# Side-chain swaps in a minibinder against a Rhodococcus MaoC-like protein

The starting design was a 72-residue minibinder that laid two helices against a MaoC-like domain-containing protein from Rhodococcus, mostly over its loops.

Target: MAAEIVTIASLRVGDTATRRFVVDASAVDAYADLSDDHNPIHVDAEYAASTPFGRRVAHGMLVAGYVQSALTSLVAPGGVSKSYALELHAPTFVDSVVDATMTCVEADPRTGRAHFDVKITEVDTGTVVISGQAVVAFKKSAPGG

Starting design: SEERFEERQAFAKRMNERMLEENGGKEFTDEQHSLFWEWLWEFIIRLHNGPITEEEYRRFLDEFIEEFRKLQ

This is the structural model for those sequences.
């Protein structure tokens, strides 16, 4: 059976989804291959150990990408990402556990746009490693409708 | 090393706890996030160069909080 189409009318300000991920070595290695970003700080444990970081760090965009899972749980099918504007405040070390949270802060049926706050938190420290905004586009409401 | 990693994680956690106390539950601004990382980075650099004393730890934390208050 086909999933029900999500429309902007189904969203409420405050609607929130959180998804938890372990950013393990295999995920970082796979992302390095996928993105062709083999910076030794990501893929070379011996090199990373020699730096002040002391451990491999995940690609910032890998970690940021985890919010897409949370977004999908709120807006799919029907909503499509229009934009993300994110700040990468801190690195995420290999084997960290993160929570990726999306919170609806505005849903406007006239424009067909919904706005979300984005936050990624490292569970062990409680620190926000990534934050920002996302915009999701839906089909606009029909006039008079 | 693993020991140094644990020390930096403990410091990051302590800084975050103090920020939450100081900010009264308000969302952190980008400037406050930047200060957090800059301070944590200085701690990481210092720890890379050798063991840190209890007095140094307290100084890093106290100075961070002093600077954080200027952003409120």
């Amino acid at each position: 059976m086909a999933a029900e189409i999500v429309t902007i009318a189904s969203l409420r300000v405050g609607d929130t989804a959180t998804r938890r991920f372990v950013v393990d070595a295999s995920a970082v290695d796979a992302y390095a291959d996928l993105s062709d970003d083999h910076n030794p700080i990501h893929v070379d444990a011996e090199y990373a150990a020699s730096t002040p970081f002391g451990r491999r760090v995940a690609h910032g965009m890998l970690v940021a990408g985890y919010v897409q899972s949370a977004l999908t749980s709120l807006v799919a099918p029907g909503g499509v990402s229009k934009s993300y504007a994110l700040e990468l405040h801190a690195p995420t070390f290999v084997d960290s556990v993160v929570d990726a949270t999306m919170t609806c802060v505005e849903a406007d049926p006239r424009t067909g746009r919904a706005h979300f706050d984005v936050k990624i938190t490292e569970v062990d420290t409680g620190t926000v490693v990534i934050s920002g905004q996302a915009v999701v586009a839906f089909k606009k409401s029909a006039p008079g409708g | 090393s693993e020991e140094r990693f644990e020390e930096r994680q403990a410091f990051a956690k302590r800084m975050n706890e103090r920020m939450l106390e100081e900010n009264g539950g308000k969302e952190f601004t980008d400037e406050q996030h930047s200060l957090f990382w800059e301070w944590l980075w200085e701690f990481i650099i210092r720890l890379h160069n050798g063991p840190i004393t209890e007095e140094e730890y307290r100084r890093f934390l106290d100075e961070f909080i002093e600077e954080f208050r200027k952003l409120q």

Helix 1 ran from the target's Arg55 and Phe93 to its Thr125–Thr127 loop, while helix 2 covered the target's Pro52, Phe53 and His89–Pro91. All structures and outcomes here were computed, and none was measured. Each mutant was compared with the working design, the best one up to that point.

## Phe5Trp + Ala12Gly + Phe36Gly

Binder Phe5 lay against target Arg55 and Phe93, Ala12 against target Thr125, and Phe36 against target Thr127. The swaps made for a worse predicted binder, with no reliable placement. Glycines probably cost packing and helix stability, though no swap was isolated.

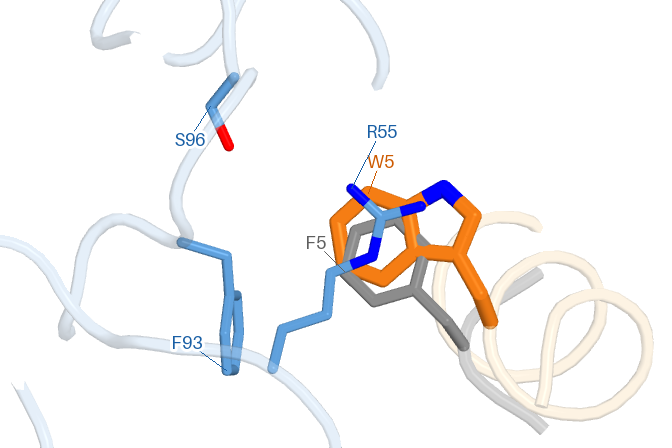
Phe5Trp, old side chain gray and new orange, with target Arg55, Phe93 and Ser96 in blue. Only one of the repeated predictions is pictured each time, with dashes for its possible hydrogen bonds; the discussion ignores those that don't recur across predictions.

## His33Leu

On helix 2, His33 touched target His89 and Val128. The model said leucine left the interface about as strong. It kept both contacts, suggesting that histidine's polarity was dispensable, but was not adopted.

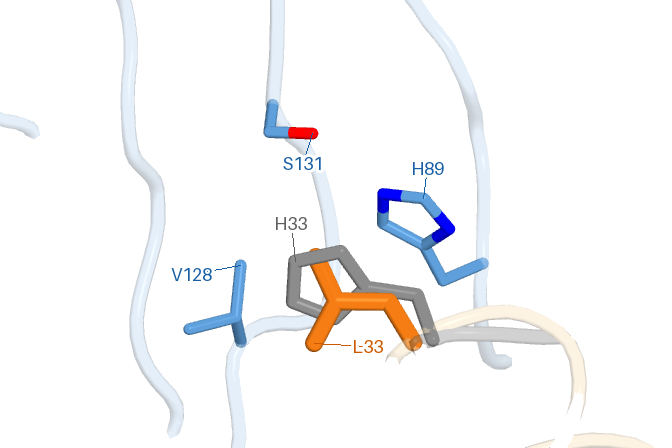
His33Leu with target His89, Val128 and Ser131.

## Gln9Tyr + His33Ile

Binder Gln9 hydrogen-bonded to target Glu122 and touched Thr125, while His33 met target His89 and Val128. The pair was predicted to be very detrimental to binding, leaving no convincing pose. Tyrosine's bulk or isoleucine's branching may have fitted poorly.

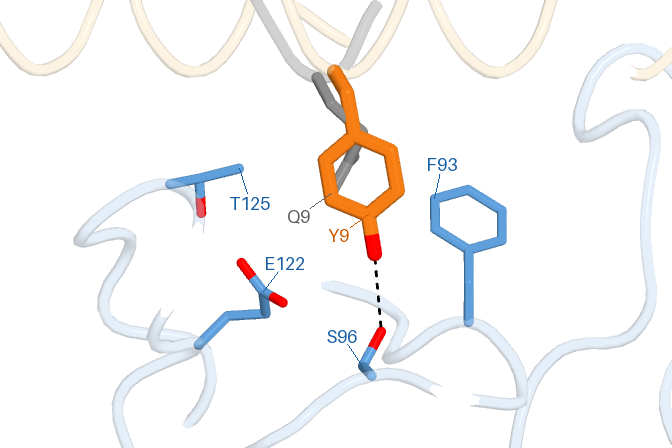
Gln9Tyr with target Phe93, Glu122 and Thr125.

## Phe5Tyr + Ala12Glu + Ile44Val

Binder Phe5 met target Arg55 and Phe93, Ala12 met target Thr125, and Ile44 met target Pro52. The computed result was a far worse binder. Its placement was uncertain, so contacts could not identify the cause.

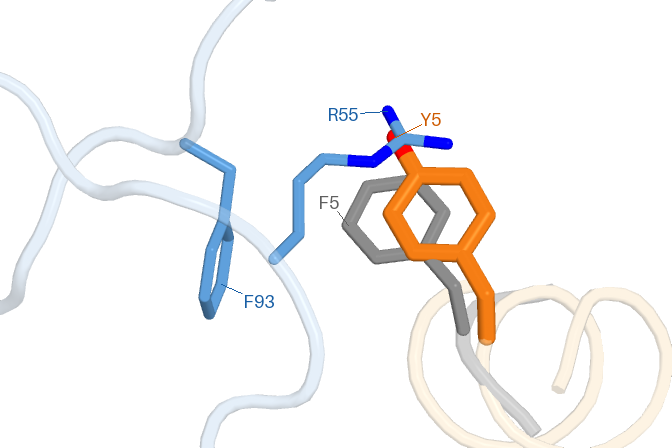
Phe5Tyr, overlaid on the earlier pose, with target Arg55 and Phe93.

## Asn16Lys

On helix 1, Asn16 hydrogen-bonded to the backbone of target Gly126 and touched Thr127. In the model, lysine greatly weakened the interface, and no dependable pose remained. A short amide probably suited this backbone better than a long, charged chain.

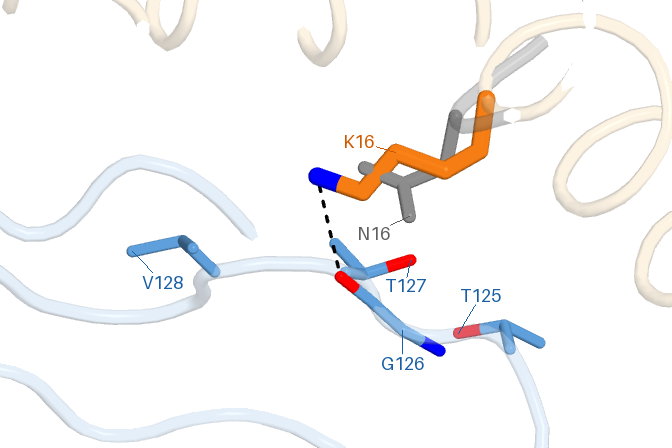
Asn16Lys beside target Thr125 through Val128.

## His33Arg

Binder His33 rested on target His89 and Val128. Arginine was predicted to be highly detrimental to binding, with no trustworthy placement. Since leucine had been tolerated, charge or length probably conflicted with this partly nonpolar patch.

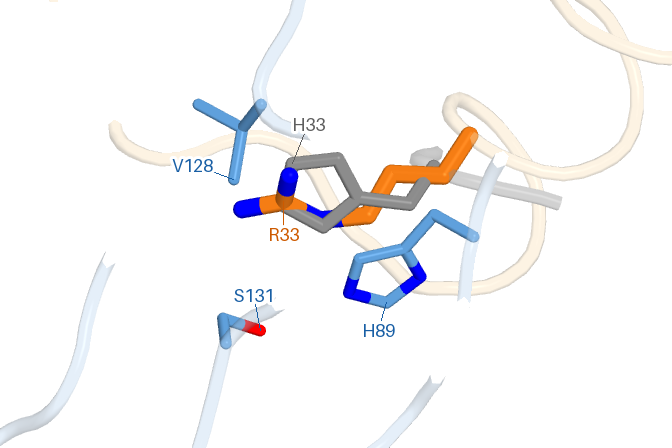
His33Arg with target His89, Val128 and Ser131.

## Lys13Arg + His33Tyr

Binder Lys13 touched target Thr125, and His33 touched target His89 and Val128. Together the swaps made a better predicted binder, which became the working design. Arg13 added a salt bridge to target Asp124, and Tyr33 extended its packing to target Ser131. Either could have helped. Meanwhile, binder Gln9 switched its hydrogen bond from target Glu122 to Asp124, and binder Glu27 lost its salt bridge to target Lys119.

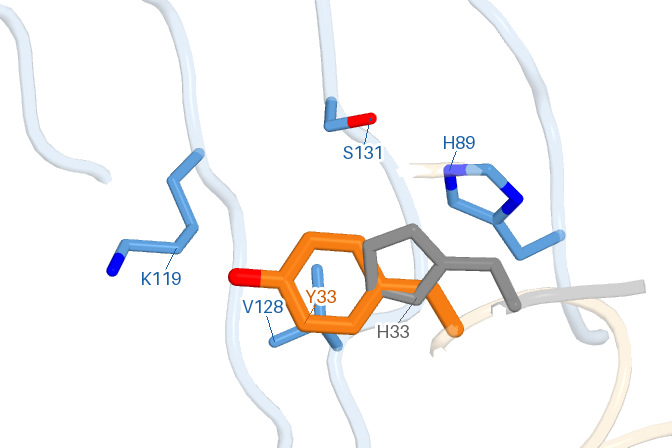
His33Tyr with target His89, Lys119, Val128 and Ser131.

## Arg8Phe + Ile44Met

Binder Arg8 hydrogen-bonded to the target backbone at Pro52 and Phe53 and touched Phe93, while Ile44 met target Pro52. Modelled interface strength stayed about the same, and the pair was set aside. Phe8 kept only the packing, while Met44 added target Phe53, so losses and gains may have cancelled.

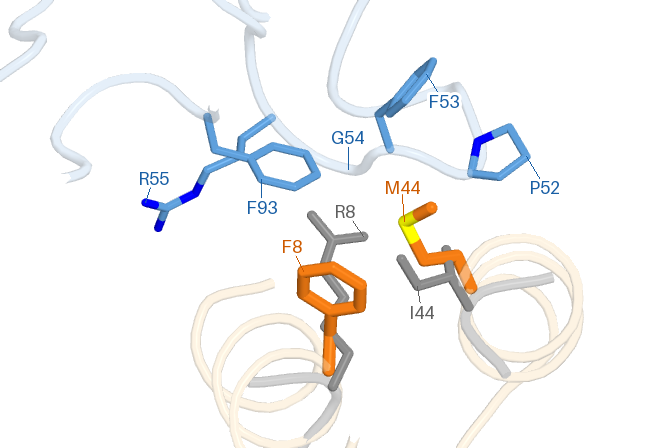
Arg8Phe + Ile44Met with target Pro52, Phe53 and Phe93.

## Phe5Leu + Asn16Arg

Binder Phe5 covered target Arg55 and Phe93, and Asn16 now touched only target Gly126. The swaps were predicted to harm binding severely, and no reliable pose emerged. Losing either the ring or the compact amide could have been responsible.

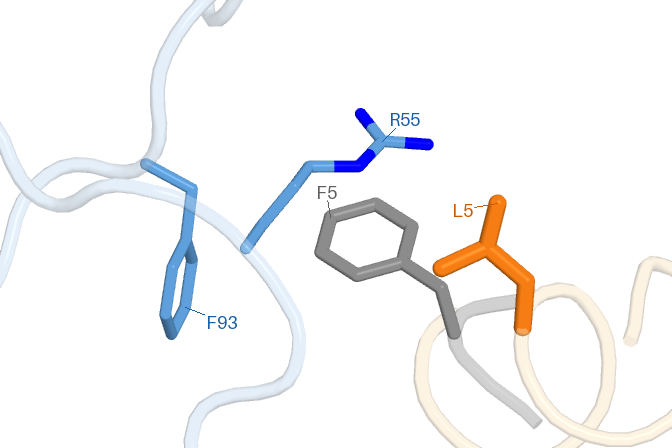
Phe5Leu, overlaid on the earlier pose, with target Arg55 and Phe93.

## Phe5Tyr + Asn16Leu

This mutant added a hydroxyl to the ring facing target Arg55 and Phe93 and removed the amide beside target Gly126. It was a far worse binder in the prediction, with uncertain placement. Keeping a ring at one position and a similar size at the other was apparently insufficient.

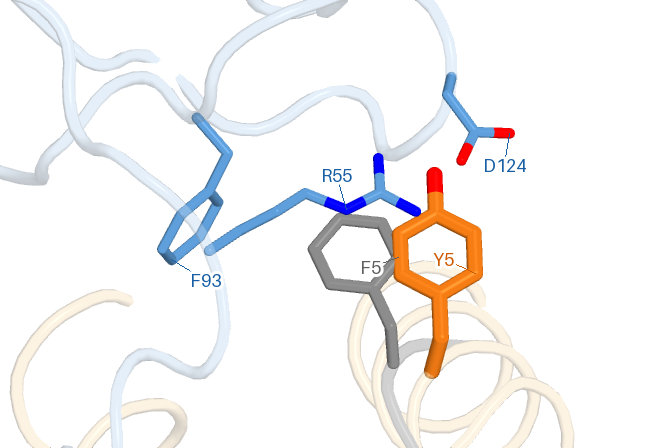
Phe5Tyr, overlaid on the earlier pose, with target Arg55, Phe93 and Asp124.

## Phe5His + Asn16Arg

The contacts at stake were again those with target Arg55, Phe93 and Gly126. The model said these swaps weakened the interface. Binder His5 kept its packing and hydrogen-bonded to target Arg55, and Arg16 bonded to the target's Gly126 backbone. However, binder Glu2 lost its salt bridge to Arg55, one of several losses that may have outweighed the new bonds.

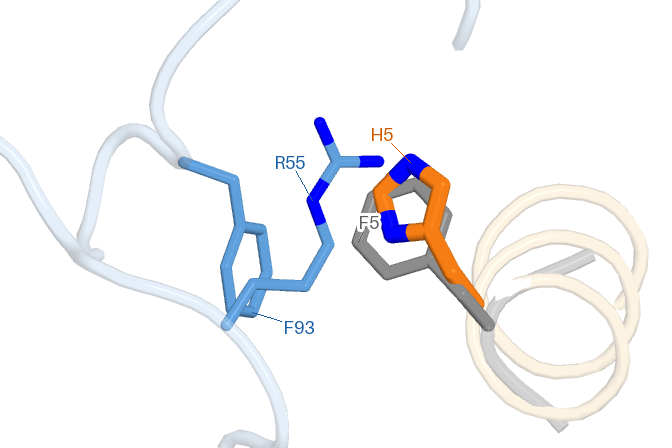
Phe5His with target Arg55 and Phe93.

## Phe5Val + Arg8Pro + Asp30Ser

Binder Phe5 and Arg8 both touched target Phe93, while Asp30 met target His89 and hydrogen-bonded to Ser131. The combination was predicted to be strongly detrimental, yielding no credible pose. Proline may have disrupted helix 1, and the other swaps shortened contacting side chains.

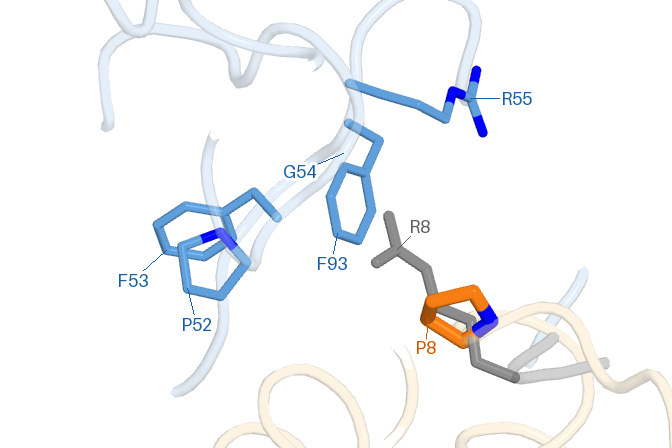
Arg8Pro with target Pro52, Phe53, Arg55 and Phe93.

## Phe5Ser

Here only the binder's ring against target Arg55 and Phe93 was replaced. Serine made for a far worse predicted binder that could not be placed reliably. The ring's broad face probably supplied packing that a small polar group could not.

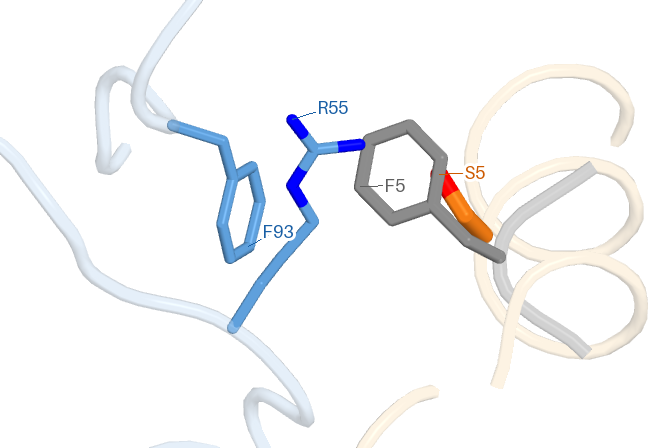
Phe5Ser with target Arg55 and Phe93.

## Asn16Arg + Phe36Gly

Binder Asn16 and Phe36 touched target Gly126 and Thr127, respectively. The modelled interface weakened sharply, leaving no dependable pose. Both helices may have lost their hold on the same loop.

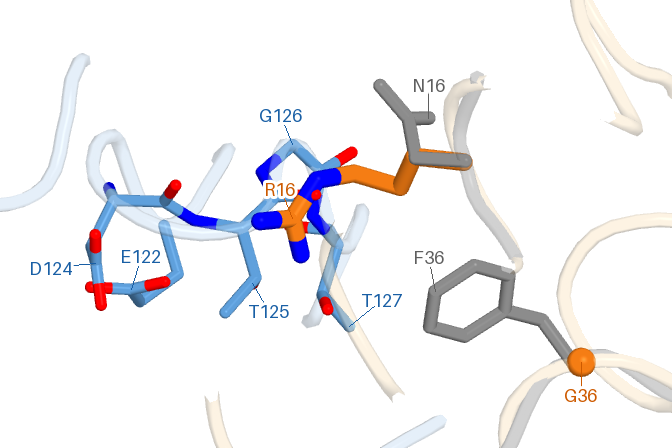
Asn16Arg + Phe36Gly, overlaid on the earlier pose, with target Asp124 through Thr127.

## Ile44Met

On helix 2, Ile44 rested against target Pro52. Methionine alone was predicted to benefit binding and was carried forward. Its flexible chain reached target Phe53 instead, perhaps fitting better against that ring. Binder Asn16 regained its bond to target Gly126, although binder Arg8 lost its backbone bonds. The comparison suggested that Arg8Phe had earlier offset this benefit.

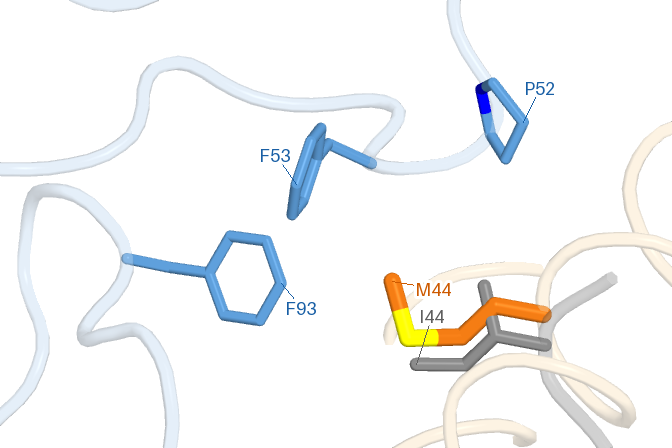
Ile44Met with target Pro52, Phe53 and Phe93.

## Ala12Glu + Arg13Lys

Both binder residues touched target Thr125, and Arg13 also held target Asp124 through a salt bridge and a backbone hydrogen bond. The pair gave a better predicted binder and entered the working design. Lys13 kept only Thr125, but Glu12 and binder Asn16 gained hydrogen bonds to target Thr127, plausibly repaying that loss.

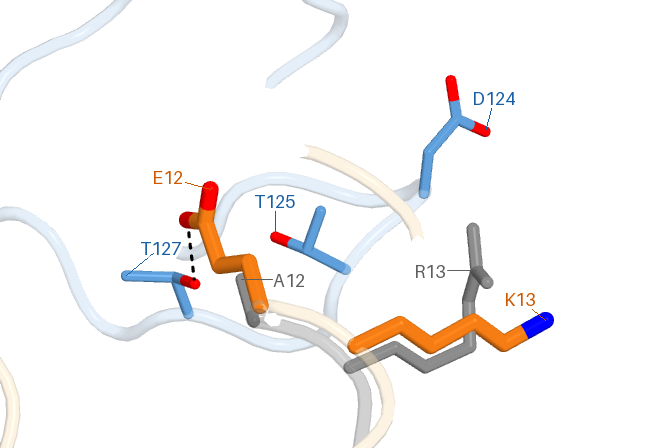
Ala12Glu + Arg13Lys with target Asp124, Thr125 and Thr127.

## Gln9Lys + Glu12Gln + Asp30Asn

Binder Gln9 and Glu12 touched target Thr125, Glu12 also bonded to target Thr127, and Asp30 by now lacked a consistent partner. The model said the swaps strengthened the interface, and all were kept. Lys9 formed a salt bridge with target Asp124, Gln12 preserved the Thr127 bond, and Asn30 only grazed target Glu87 and His89. The new bridge and reduced negative charge may both have helped.

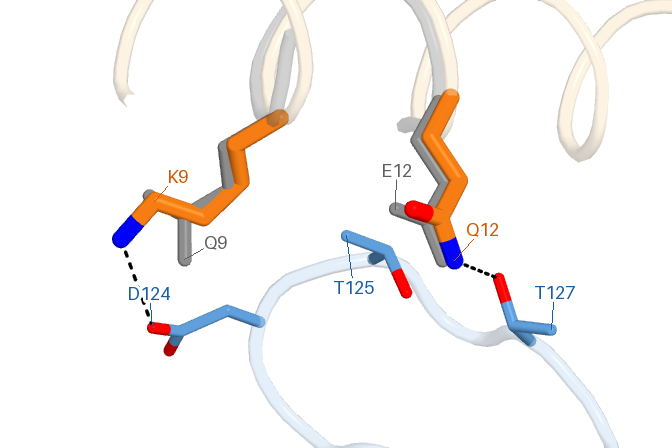
Gln9Lys + Glu12Gln with target Asp124, Thr125 and Thr127.

## Glu2Asp + Gln12Met

Binder Glu2 formed a salt bridge with target Arg55, and Gln12 hydrogen-bonded to target Thr127. These swaps were predicted to be detrimental to binding. Asp2 kept the bridge, while Met12 touched target Thr125 and Thr127 without the hydrogen bond. That loss was a plausible cause, though the shorter acid could have contributed.

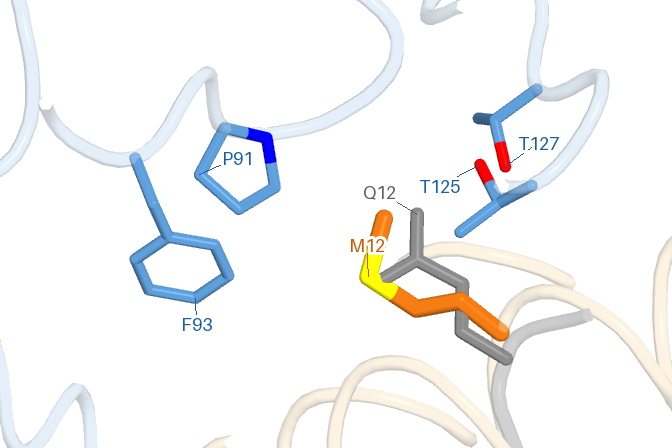
Gln12Met with target Pro91, Phe93, Thr125 and Thr127.

## Phe5Ala + Asn16Asp

Binder Phe5 still covered target Arg55 and Phe93, and Asn16 bonded to the target backbone at Thr125 and Gly126. The mutant was a far worse predicted binder, without a convincing pose. Alanine removed the ring and aspartate removed a hydrogen-bond donor, and either might have explained the drop.

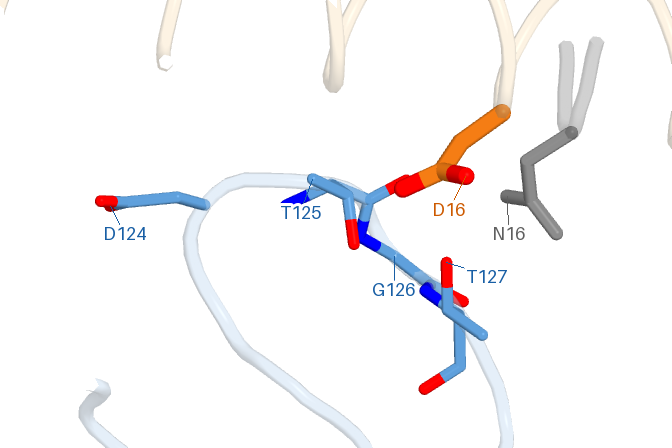
Asn16Asp, overlaid on the earlier pose, with target Asp124 through Thr127.

## The final design and what the target favored

The best design emerged from Gln9Lys + Glu12Gln + Asp30Asn. Relative to the start, it carried Gln9Lys + Ala12Gln + Asp30Asn + His33Tyr + Ile44Met, and it was predicted to bind far better, with a confidently modelled interface.

Final design: SEERFEERKAFQKRMNERMLEENGGKEFTNEQYSLFWEWLWEFMIRLHNGPITEEEYRRFLDEFIEEFRKLQ

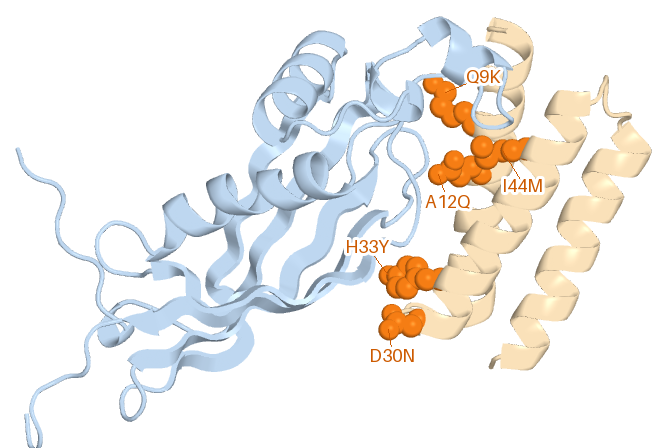
The final complex, target pale blue and binder pale orange, with side chains changed from the start as orange spheres.

On helix 1, the predictions favored Phe5 against target Arg55 and Phe93, and Asn16 against the target's Gly126 backbone. Every mutant altering either fared worse, although only Phe5Ser and Asn16Lys were tested alone. Combined swaps also pointed to a positive side chain at binder position 9 or 13 reaching target Asp124, and a hydrogen-bonding one at 12 for target Thr127.

On helix 2, they favored flexible, nonpolar Met44 near target Pro52 and Phe53, and an uncharged residue at 33 against target His89 and Val128, where tyrosine arrived in an improving pair. Binder Phe36 covered target Thr127, while binder Trp37, Trp41, Ile45 and His48, never varied, lined the target loop around Pro52. The predictions argued against arginine at 33, lysine at 16 and serine at 5 and, less directly, against glycine or proline within the contacting helices.